# Replacing side chains in a minibinder against a HIT family protein

The starting design is a helical minibinder of 84 residues. Its second and third helices lie against a HIT family protein from Betaproteobacteria, on a surface made mostly of loops.

Target sequence: MRKIMDSCFFCDNIGGTILFNCDLYRIILIDSETDYPGFIRVVLNRHVKEISDLNDKDALSLFKAILESEKIIRDVYNPDKINVASLGNVTPHVHWHIIPRFIYDKHYPNPIWGEVTHPEYIPSKEIIGVKDRLIQQFKNFTI

Starting design: GPEEFIAKLIEAFLEKAKGISLDSKKAAFRKLKELHNDALAEIAKEFKDNEKLRKKYTKELRRAYAKAYEELRARLEEYKKRKQ

A model of the two together, with the target as the first chain:
Amino acid sequence: MRKIMDSCFFCDNIGGTILFNCDLYRIILIDSETDYPGFIRVVLNRHVKEISDLNDKDALSLFKAILESEKIIRDVYNPDKINVASLGNVTPHVHWHIIPRFIYDKHYPNPIWGEVTHPEYIPSKEIIGVKDRLIQQFKNFTI
Amino acid sequence: GPEEFIAKLIEAFLEKAKGISLDSKKAAFRKLKELHNDALAEIAKEFKDNEKLRKKYTKELRRAYAKAYEELRARLEEYKKRKQ
């Protein structure tokens, strides 16, 4: 029987729509973040708490996945900036947030977890409805 | 040329934004976004076959939108003060 303190969201759930999956990691689209289209996570498949607990080969593979994911997101969403963050206080399982940022978005220039700066934010047509293109681009994902 | 097109498009967008009714804050920001989307559609149509310029001019329009957003917010604040 698994105790609540041993549960891990990314061990128990895929965590989003799969864009790419391999033995080491998965790349998922976070559909629930409707204010931030193109918000993806690179998630290690094994339950490992810290990046430095990985051997160098695996750590470098993850960083390459982040780099290549960023290129795709930039091409599809044409953002003003990409935010890349590895937090994990809530879910201590190695993962990165990769978030396209727009100067008109709800929190710009703050992190998306910070104070709202555009409370009257309305999503732009330029970023609505590009999900299929994103999925298609990740079909050609090569690492 | 392309530079003249985008300059005129942005000028028209900003002029229309200055004319937005201040009677309802919610409606004002909806109208501003509508104007933004209309201008985005014009860029997408004009530069359908030139991805580089389409992306560049979309970003230029975003800066104009951000400016108009802050100006609209300030105008709504001033309008509210006059009504008190």
């Amino acid at each position: 029987m698994r105790k609540i303190m041993d549960s891990c969201f990314f061990c128990d759930n895929i965590g989003g729509t799969i864009l790419f999956n391999c033995d080491l990691y998965r790349i998922i689209l976070i559909d629930s973040e409707t204010d931030y289209p193109g918000f993806i996570r690179v998630v290690l498949n094994r339950h490992v708490k810290e990046i430095s607990d990985l051997n160098d080969k695996d750590a470098l593979s993850l960083f390459k996945a982040i780099l290549e994911s960023e290129k795709i997101i930039r091409d599809v969403y044409n953002p003003d900036k990409i935010n890349v963050a590895s937090l994990g206080n809530v879910t201590p399982h190695v993962h990165w947030h990769i978030i396209p940022r727009f100067i008109y978005d709800k929190h710009y220039p703050n992190p998306i977890w910070g104070e709202v700066t555009h409370p009257e934010y309305i999503p732009s047509k330029e970023i609505i409805g590009v999900k299929d293109r994103l999925i298609q681009q990740f079909k050609n994902f090569t690492i | 040329g392309p530079e003249e097109f985008i300059a005129k498009l942005i000028e028209a967008f900003l002029e229309k934004a200055k004319g937005i009714s201040l009677d309802s804050k919610k409606a004002a920001f909806r109208k501003l976004k509508e104007l933004h989307n209309d201008a985005l559609a014009e860029i997408a149509k004009e530069f359908k076959d030139n991805e580089k310029l389409r992306k560049k001019y979309t970003k230029e329009l975003r800066r104009a939108y951000a400016k108009a957003y802050e100006e609209l917010r300030a105008r709504l604040e001033e309008y509210k003060k006059r009504k008190q």

Binder helix 2 follows the target loop from Glu120 to Glu126. Helix 3 runs from the target's Asp75 and Asp80, across Ile103 and Tyr104, to His118 and Glu120. Every structure and outcome here reflects a computer's prediction of the interface, with no laboratory measurement behind it. Each candidate is made from the best design so far and compared with it.

## F29L

What happens when leucine replaces the binder's Phe29 in helix 2?

The candidate is predicted to bind far worse, so Phe29 stays. Leucine still rests against target Glu120, but binder Tyr69 loses its packing and backbone hydrogen bond with that residue, and binder Arg73 loses its salt bridge to it. The broad aromatic ring may hold Glu120 in place for these neighbours better than a smaller, branched chain can.

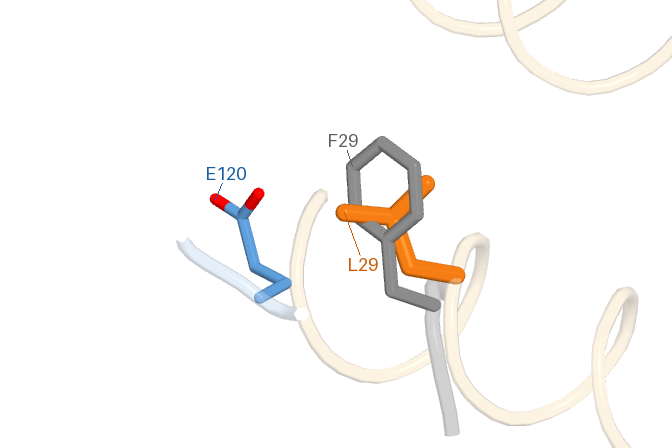
F29L beside target Glu120, with the old side chain in gray, the new one in orange and the target in blue. Dashes in these pictures mark polar contacts in a single prediction; the text goes by what most predictions agree on, which may be fewer bonds.

## Y65S

How does the design fare with serine in place of Tyr65 in helix 3?

It is predicted to bind far worse, and tyrosine is retained. Tyr65 lies against target Tyr104, whereas the serine candidate cannot be placed reliably on the target. Its contacts are therefore unknown, but such a short side chain probably cannot supply the ring's packing surface.

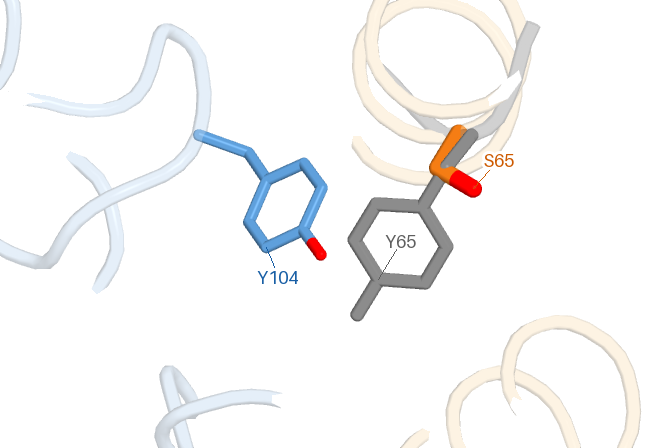
Y65S shown with target Tyr104.

## K25D

What does reversing the charge of binder Lys25, in helix 2, do?

Aspartate gives a candidate predicted to bind worse, so it is dropped. Lysine packs against target Glu120 and forms a salt bridge with it, while aspartate makes no lasting contact. A hydrogen bond from binder Tyr69 and the salt bridge from binder Arg73 to Glu120 also disappear. An acidic side chain seems poorly suited to this acidic neighbour.

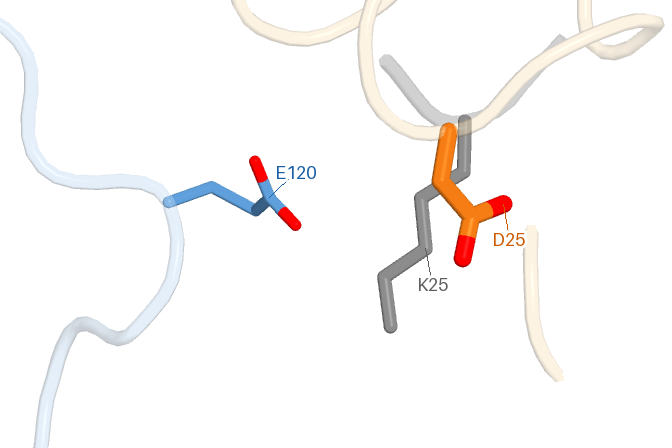
K25D shown with target Glu120.

## F29Y

What if the binder's Phe29 becomes tyrosine?

Predicted binding is about the same, and phenylalanine remains. Either ring sits against target Glu120, which, given the leucine result, suggests a preference for an aromatic shape. Binder Tyr69 and Arg73 lose the same interactions as with K25D, so that earlier penalty more likely comes from position 25 itself.

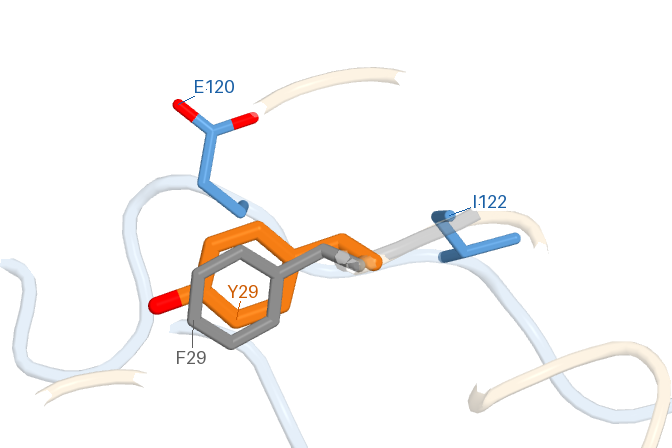
F29Y with target Glu120 and Ile122.

## H36F/N37D

How do phenylalanine at 36 and aspartate at 37 perform together in binder helix 2?

The pair is predicted to bind better and is carried forward. His36 packs against target Tyr104 and hydrogen-bonds to Ser124; Phe36 gives up that bond and packs against both residues. Asp37 keeps asparagine's packing and backbone hydrogen bond with target Lys125 and adds a hydrogen bond to Ser124.

Elsewhere, the salt bridges from binder Glu51 to target Arg133 and from binder Arg73 to target Glu120 are lost, as is a close approach of like charges between binder Lys55 and target Arg133. This comparison alone cannot divide the credit between the replacements.

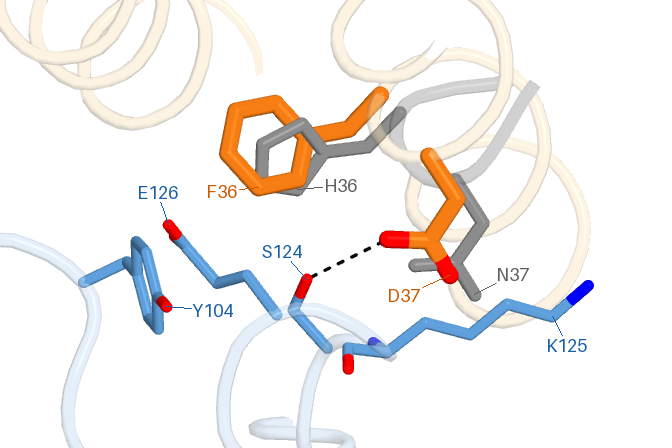
H36F/N37D with target Tyr104, Ser124, Lys125 and Glu126.

## D37N

What follows if binder Asp37 returns to asparagine while Phe36 stays?

This version is predicted to bind worse, so aspartate is kept. Asn37 still touches target Lys125 but lacks the hydrogen bonds to its backbone and to Ser124, and binder Phe36 loses contact with Ser124. Aspartate thus contributes in this setting, plausibly because a carboxylate readily accepts hydrogen bonds from hydroxyl and backbone NH groups. The separate value of Phe36 remains unsettled.

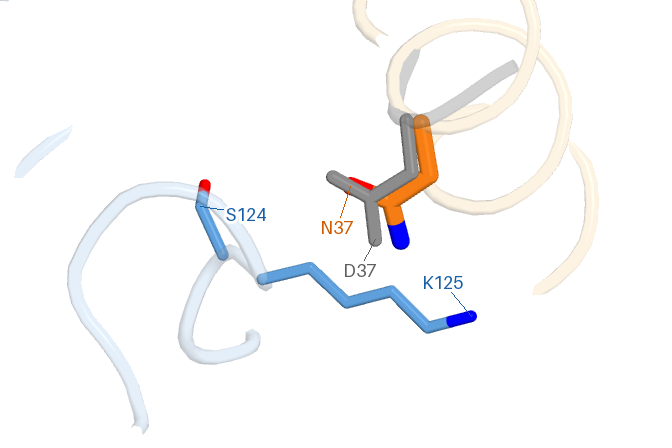
D37N with target Ser124 and Lys125.

## A66L

What comes of enlarging binder Ala66, in helix 3, to leucine?

Predicted to bind better, this candidate becomes the best design so far. Alanine reaches only target Ile103, while leucine also reaches His118. The salt bridge between binder Arg73 and target Glu120 returns. The larger nonpolar chain probably fills space that a methyl group leaves open.

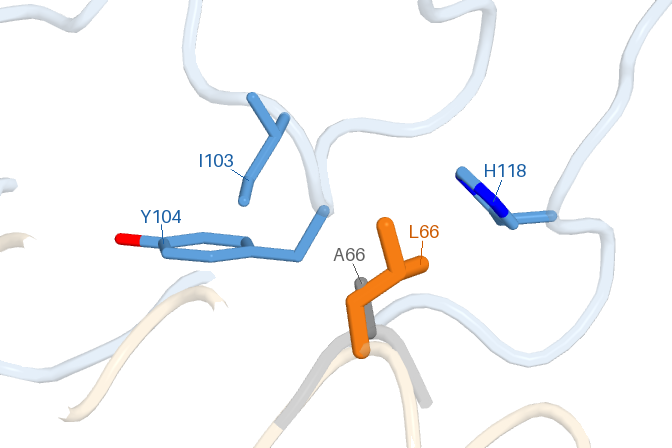
A66L with target Ile103, Tyr104 and His118.

## T58V

How does valine compare with the binder's Thr58 in helix 3?

The two are predicted to bind about equally well, so threonine stays. These similarly sized side chains only graze target Asn78 and Glu126. Binder Lys55 gains hydrogen bonds with target Asp75 and Asn78, and binder Lys59 gains packing against Asn78, without an evident benefit.

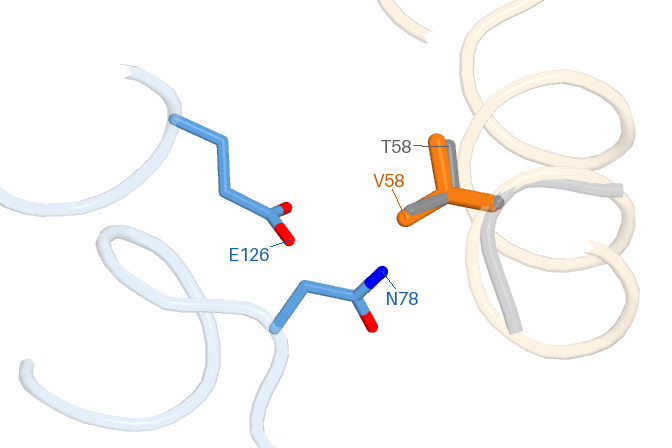
T58V with target Asn78 and Glu126.

## K33V

What is the effect of exchanging binder Lys33, in helix 2, for valine?

With valine the design is predicted to bind better, and the replacement is kept. By this stage Lys33 packs only against target Ile122. Val33 meets both Ile122 and Ser124, and binder Arg73 now also packs against target Glu120. A compact nonpolar group may fit this loop more snugly than a long, flexible, charged one.

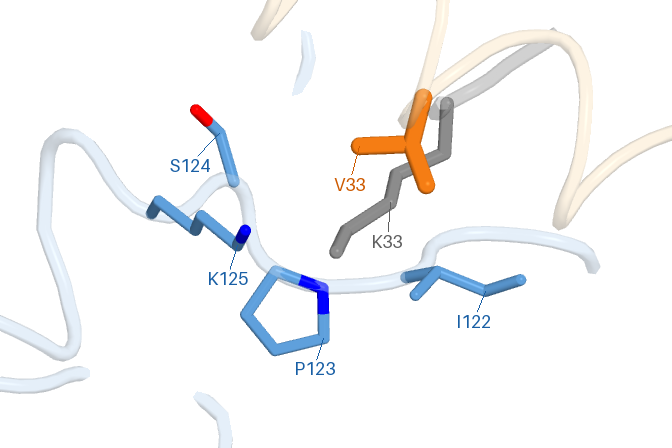
K33V with target Ile122, Pro123, Ser124 and Lys125.

## T58V with Val33 present

How does T58V fare now that the binder carries Val33?

Again predicted binding is essentially unchanged, and Thr58 remains. Either side chain just brushes target Asn78 and Glu126, although with valine binder Arg73 loses its packing against target Glu120. The threonine hydroxyl appears to matter little in either setting.

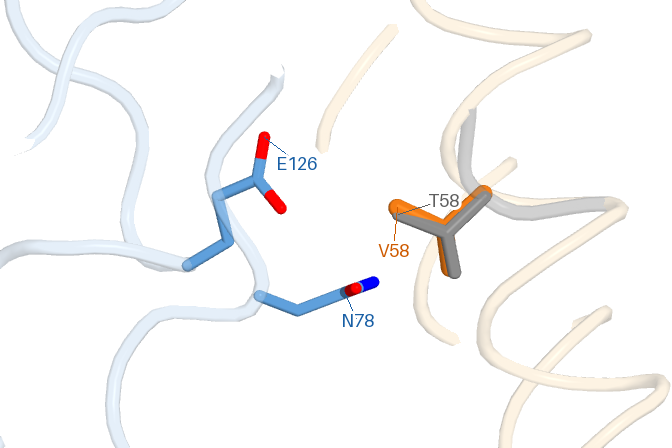
T58V in the Val33 design, with target Asn78 and Glu126.

## E60Q

What happens when binder Glu60, in helix 3, becomes neutral glutamine?

The candidate is predicted to bind about as well and is not adopted. Neither side chain keeps in contact with the target, which probably explains why removing the charge has so little effect.

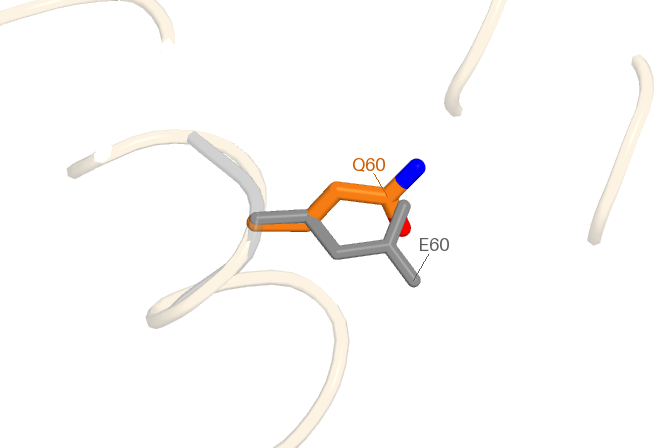
E60Q, with no target residue near enough to draw.

## L61Q

And if glutamine replaces the binder's Leu61, the next residue along helix 3?

This candidate is predicted to bind far worse, so leucine stays. Leu61 has no persistent target contact, and the glutamine version yields no dependable bound arrangement, so interface contacts do not explain the result. One possibility is that leucine helps hold the binder's helices together and a polar amide disturbs them.

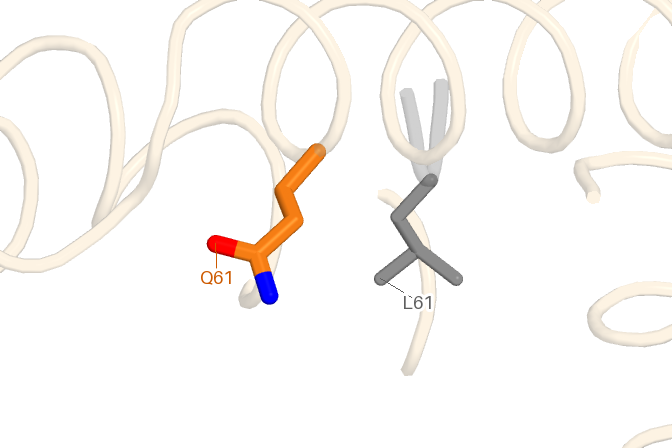
L61Q laid onto the earlier design's pose, with no target residue near enough to draw.

## S21N

What does asparagine do in place of Ser21, in a binder loop?

It leaves predicted binding about where it was, and serine is retained. Neither residue engages the target steadily, and the loop seems to accept either polar side chain.

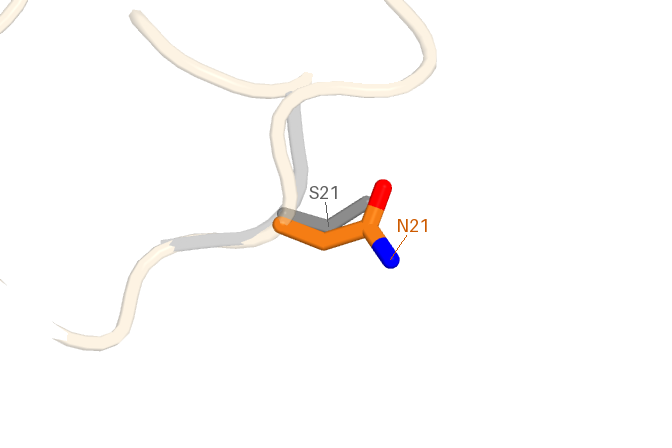
S21N, with no target residue within drawing range.

## I6L

How does the binder respond when Ile6, in helix 1, becomes leucine?

It is predicted to bind much as before, so Ile6 stays. Neither isomer makes lasting contact with the target, and the exchange preserves size and nonpolar character. Binder Lys59 gains packing against target Asn78, to no clear advantage.

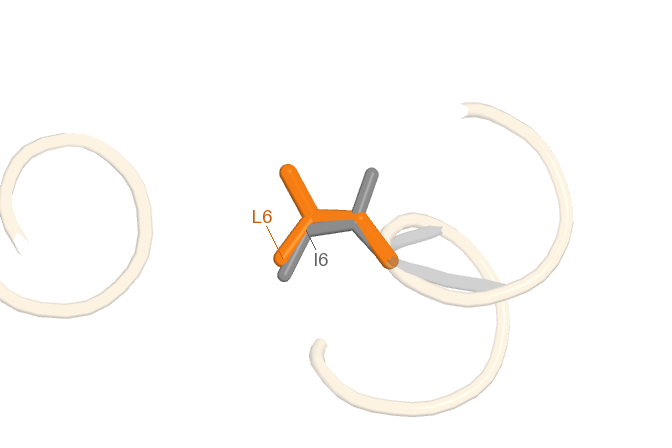
I6L, with no target residue close enough to show.

## L66Q

What results from putting glutamine at the binder's Leu66?

The design is predicted to bind worse, and Leu66 is kept. Glutamine still packs against target His118 and adds a hydrogen bond to it, but loses touch with Ile103. Alanine reaches only Ile103 and glutamine only His118, so leucine's advantage probably lies in spanning both with a nonpolar surface.

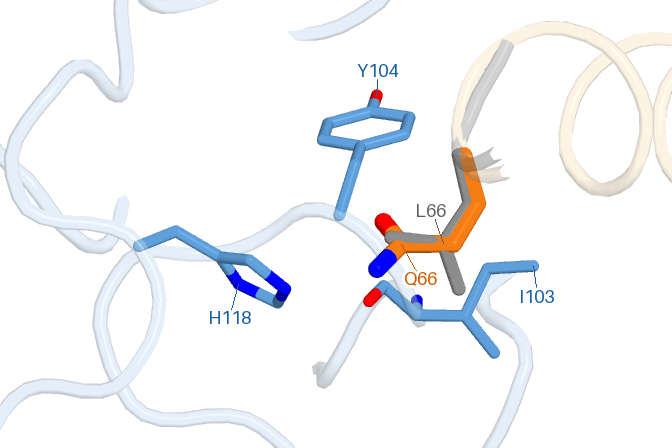
L66Q with target Ile103, Tyr104 and His118.

## L40A

What if binder Leu40, in helix 2, is shortened to alanine?

The candidate is predicted to bind about the same, so leucine remains. Its packing against target Glu126 vanishes with alanine, as does that of binder Arg73 against target Glu120. These contacts appear dispensable here.

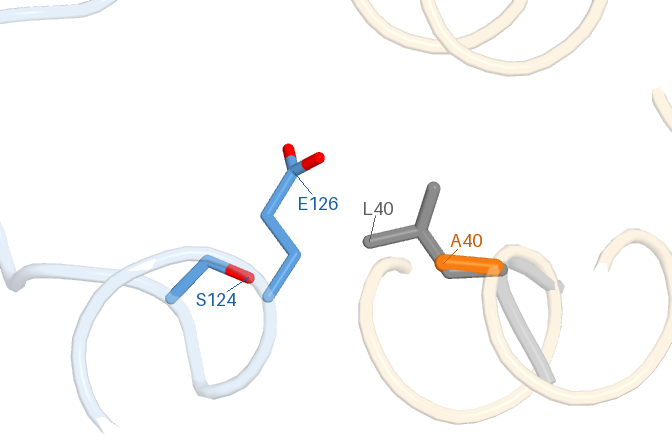
L40A with target Ser124 and Glu126.

## The final design

The best design overall carries K33V/H36F/N37D/A66L. It is predicted to bind far better than the starting design, and its interface is modelled with confidence.

Final sequence: GPEEFIAKLIEAFLEKAKGISLDSKKAAFRKLVELFDDALAEIAKEFKDNEKLRKKYTKELRRAYLKAYEELRARLEEYKKRKQ

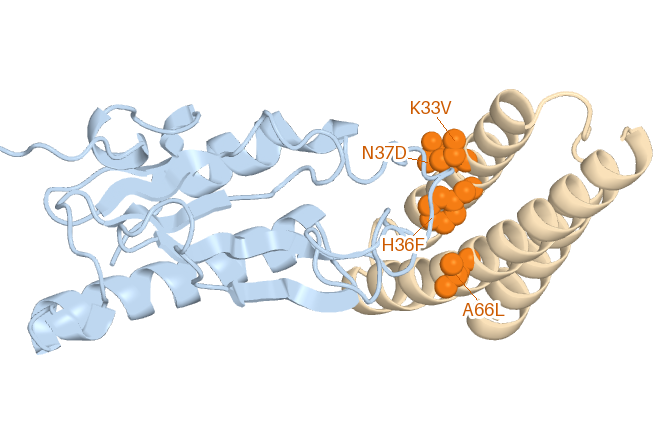
The whole final complex, with the target in pale blue, the binder in pale orange and the side chains that differ from the start as orange spheres.

## What this target wants from a binder

Along the target loop from Glu120 to Lys125, the predictions favor a positive side chain at binder position 25, an aromatic ring at 29, a compact nonpolar residue at 33 and a hydrogen-bond-accepting aspartate at 37. Phe36 accompanies that aspartate, though its own benefit is not established. Against target Ile103, Tyr104 and His118, they favor a large ring at binder position 65 and a nonpolar chain with leucine's reach at 66.

Binder Arg62 forms salt bridges with target Asp80 and Glu126, while binder Tyr69 and Arg73 converge on target Glu120. Their importance is inferred from modelled contacts alone, since no candidate replaces them.

The predictions argue against an acid at binder position 25, smaller nonaromatic residues at 29 or 65, and glutamine at 66 or 61, even though 61 has no steady contact with the target. Positions 6, 21, 40, 58 and 60 tolerate the replacements tried, with no predicted gain.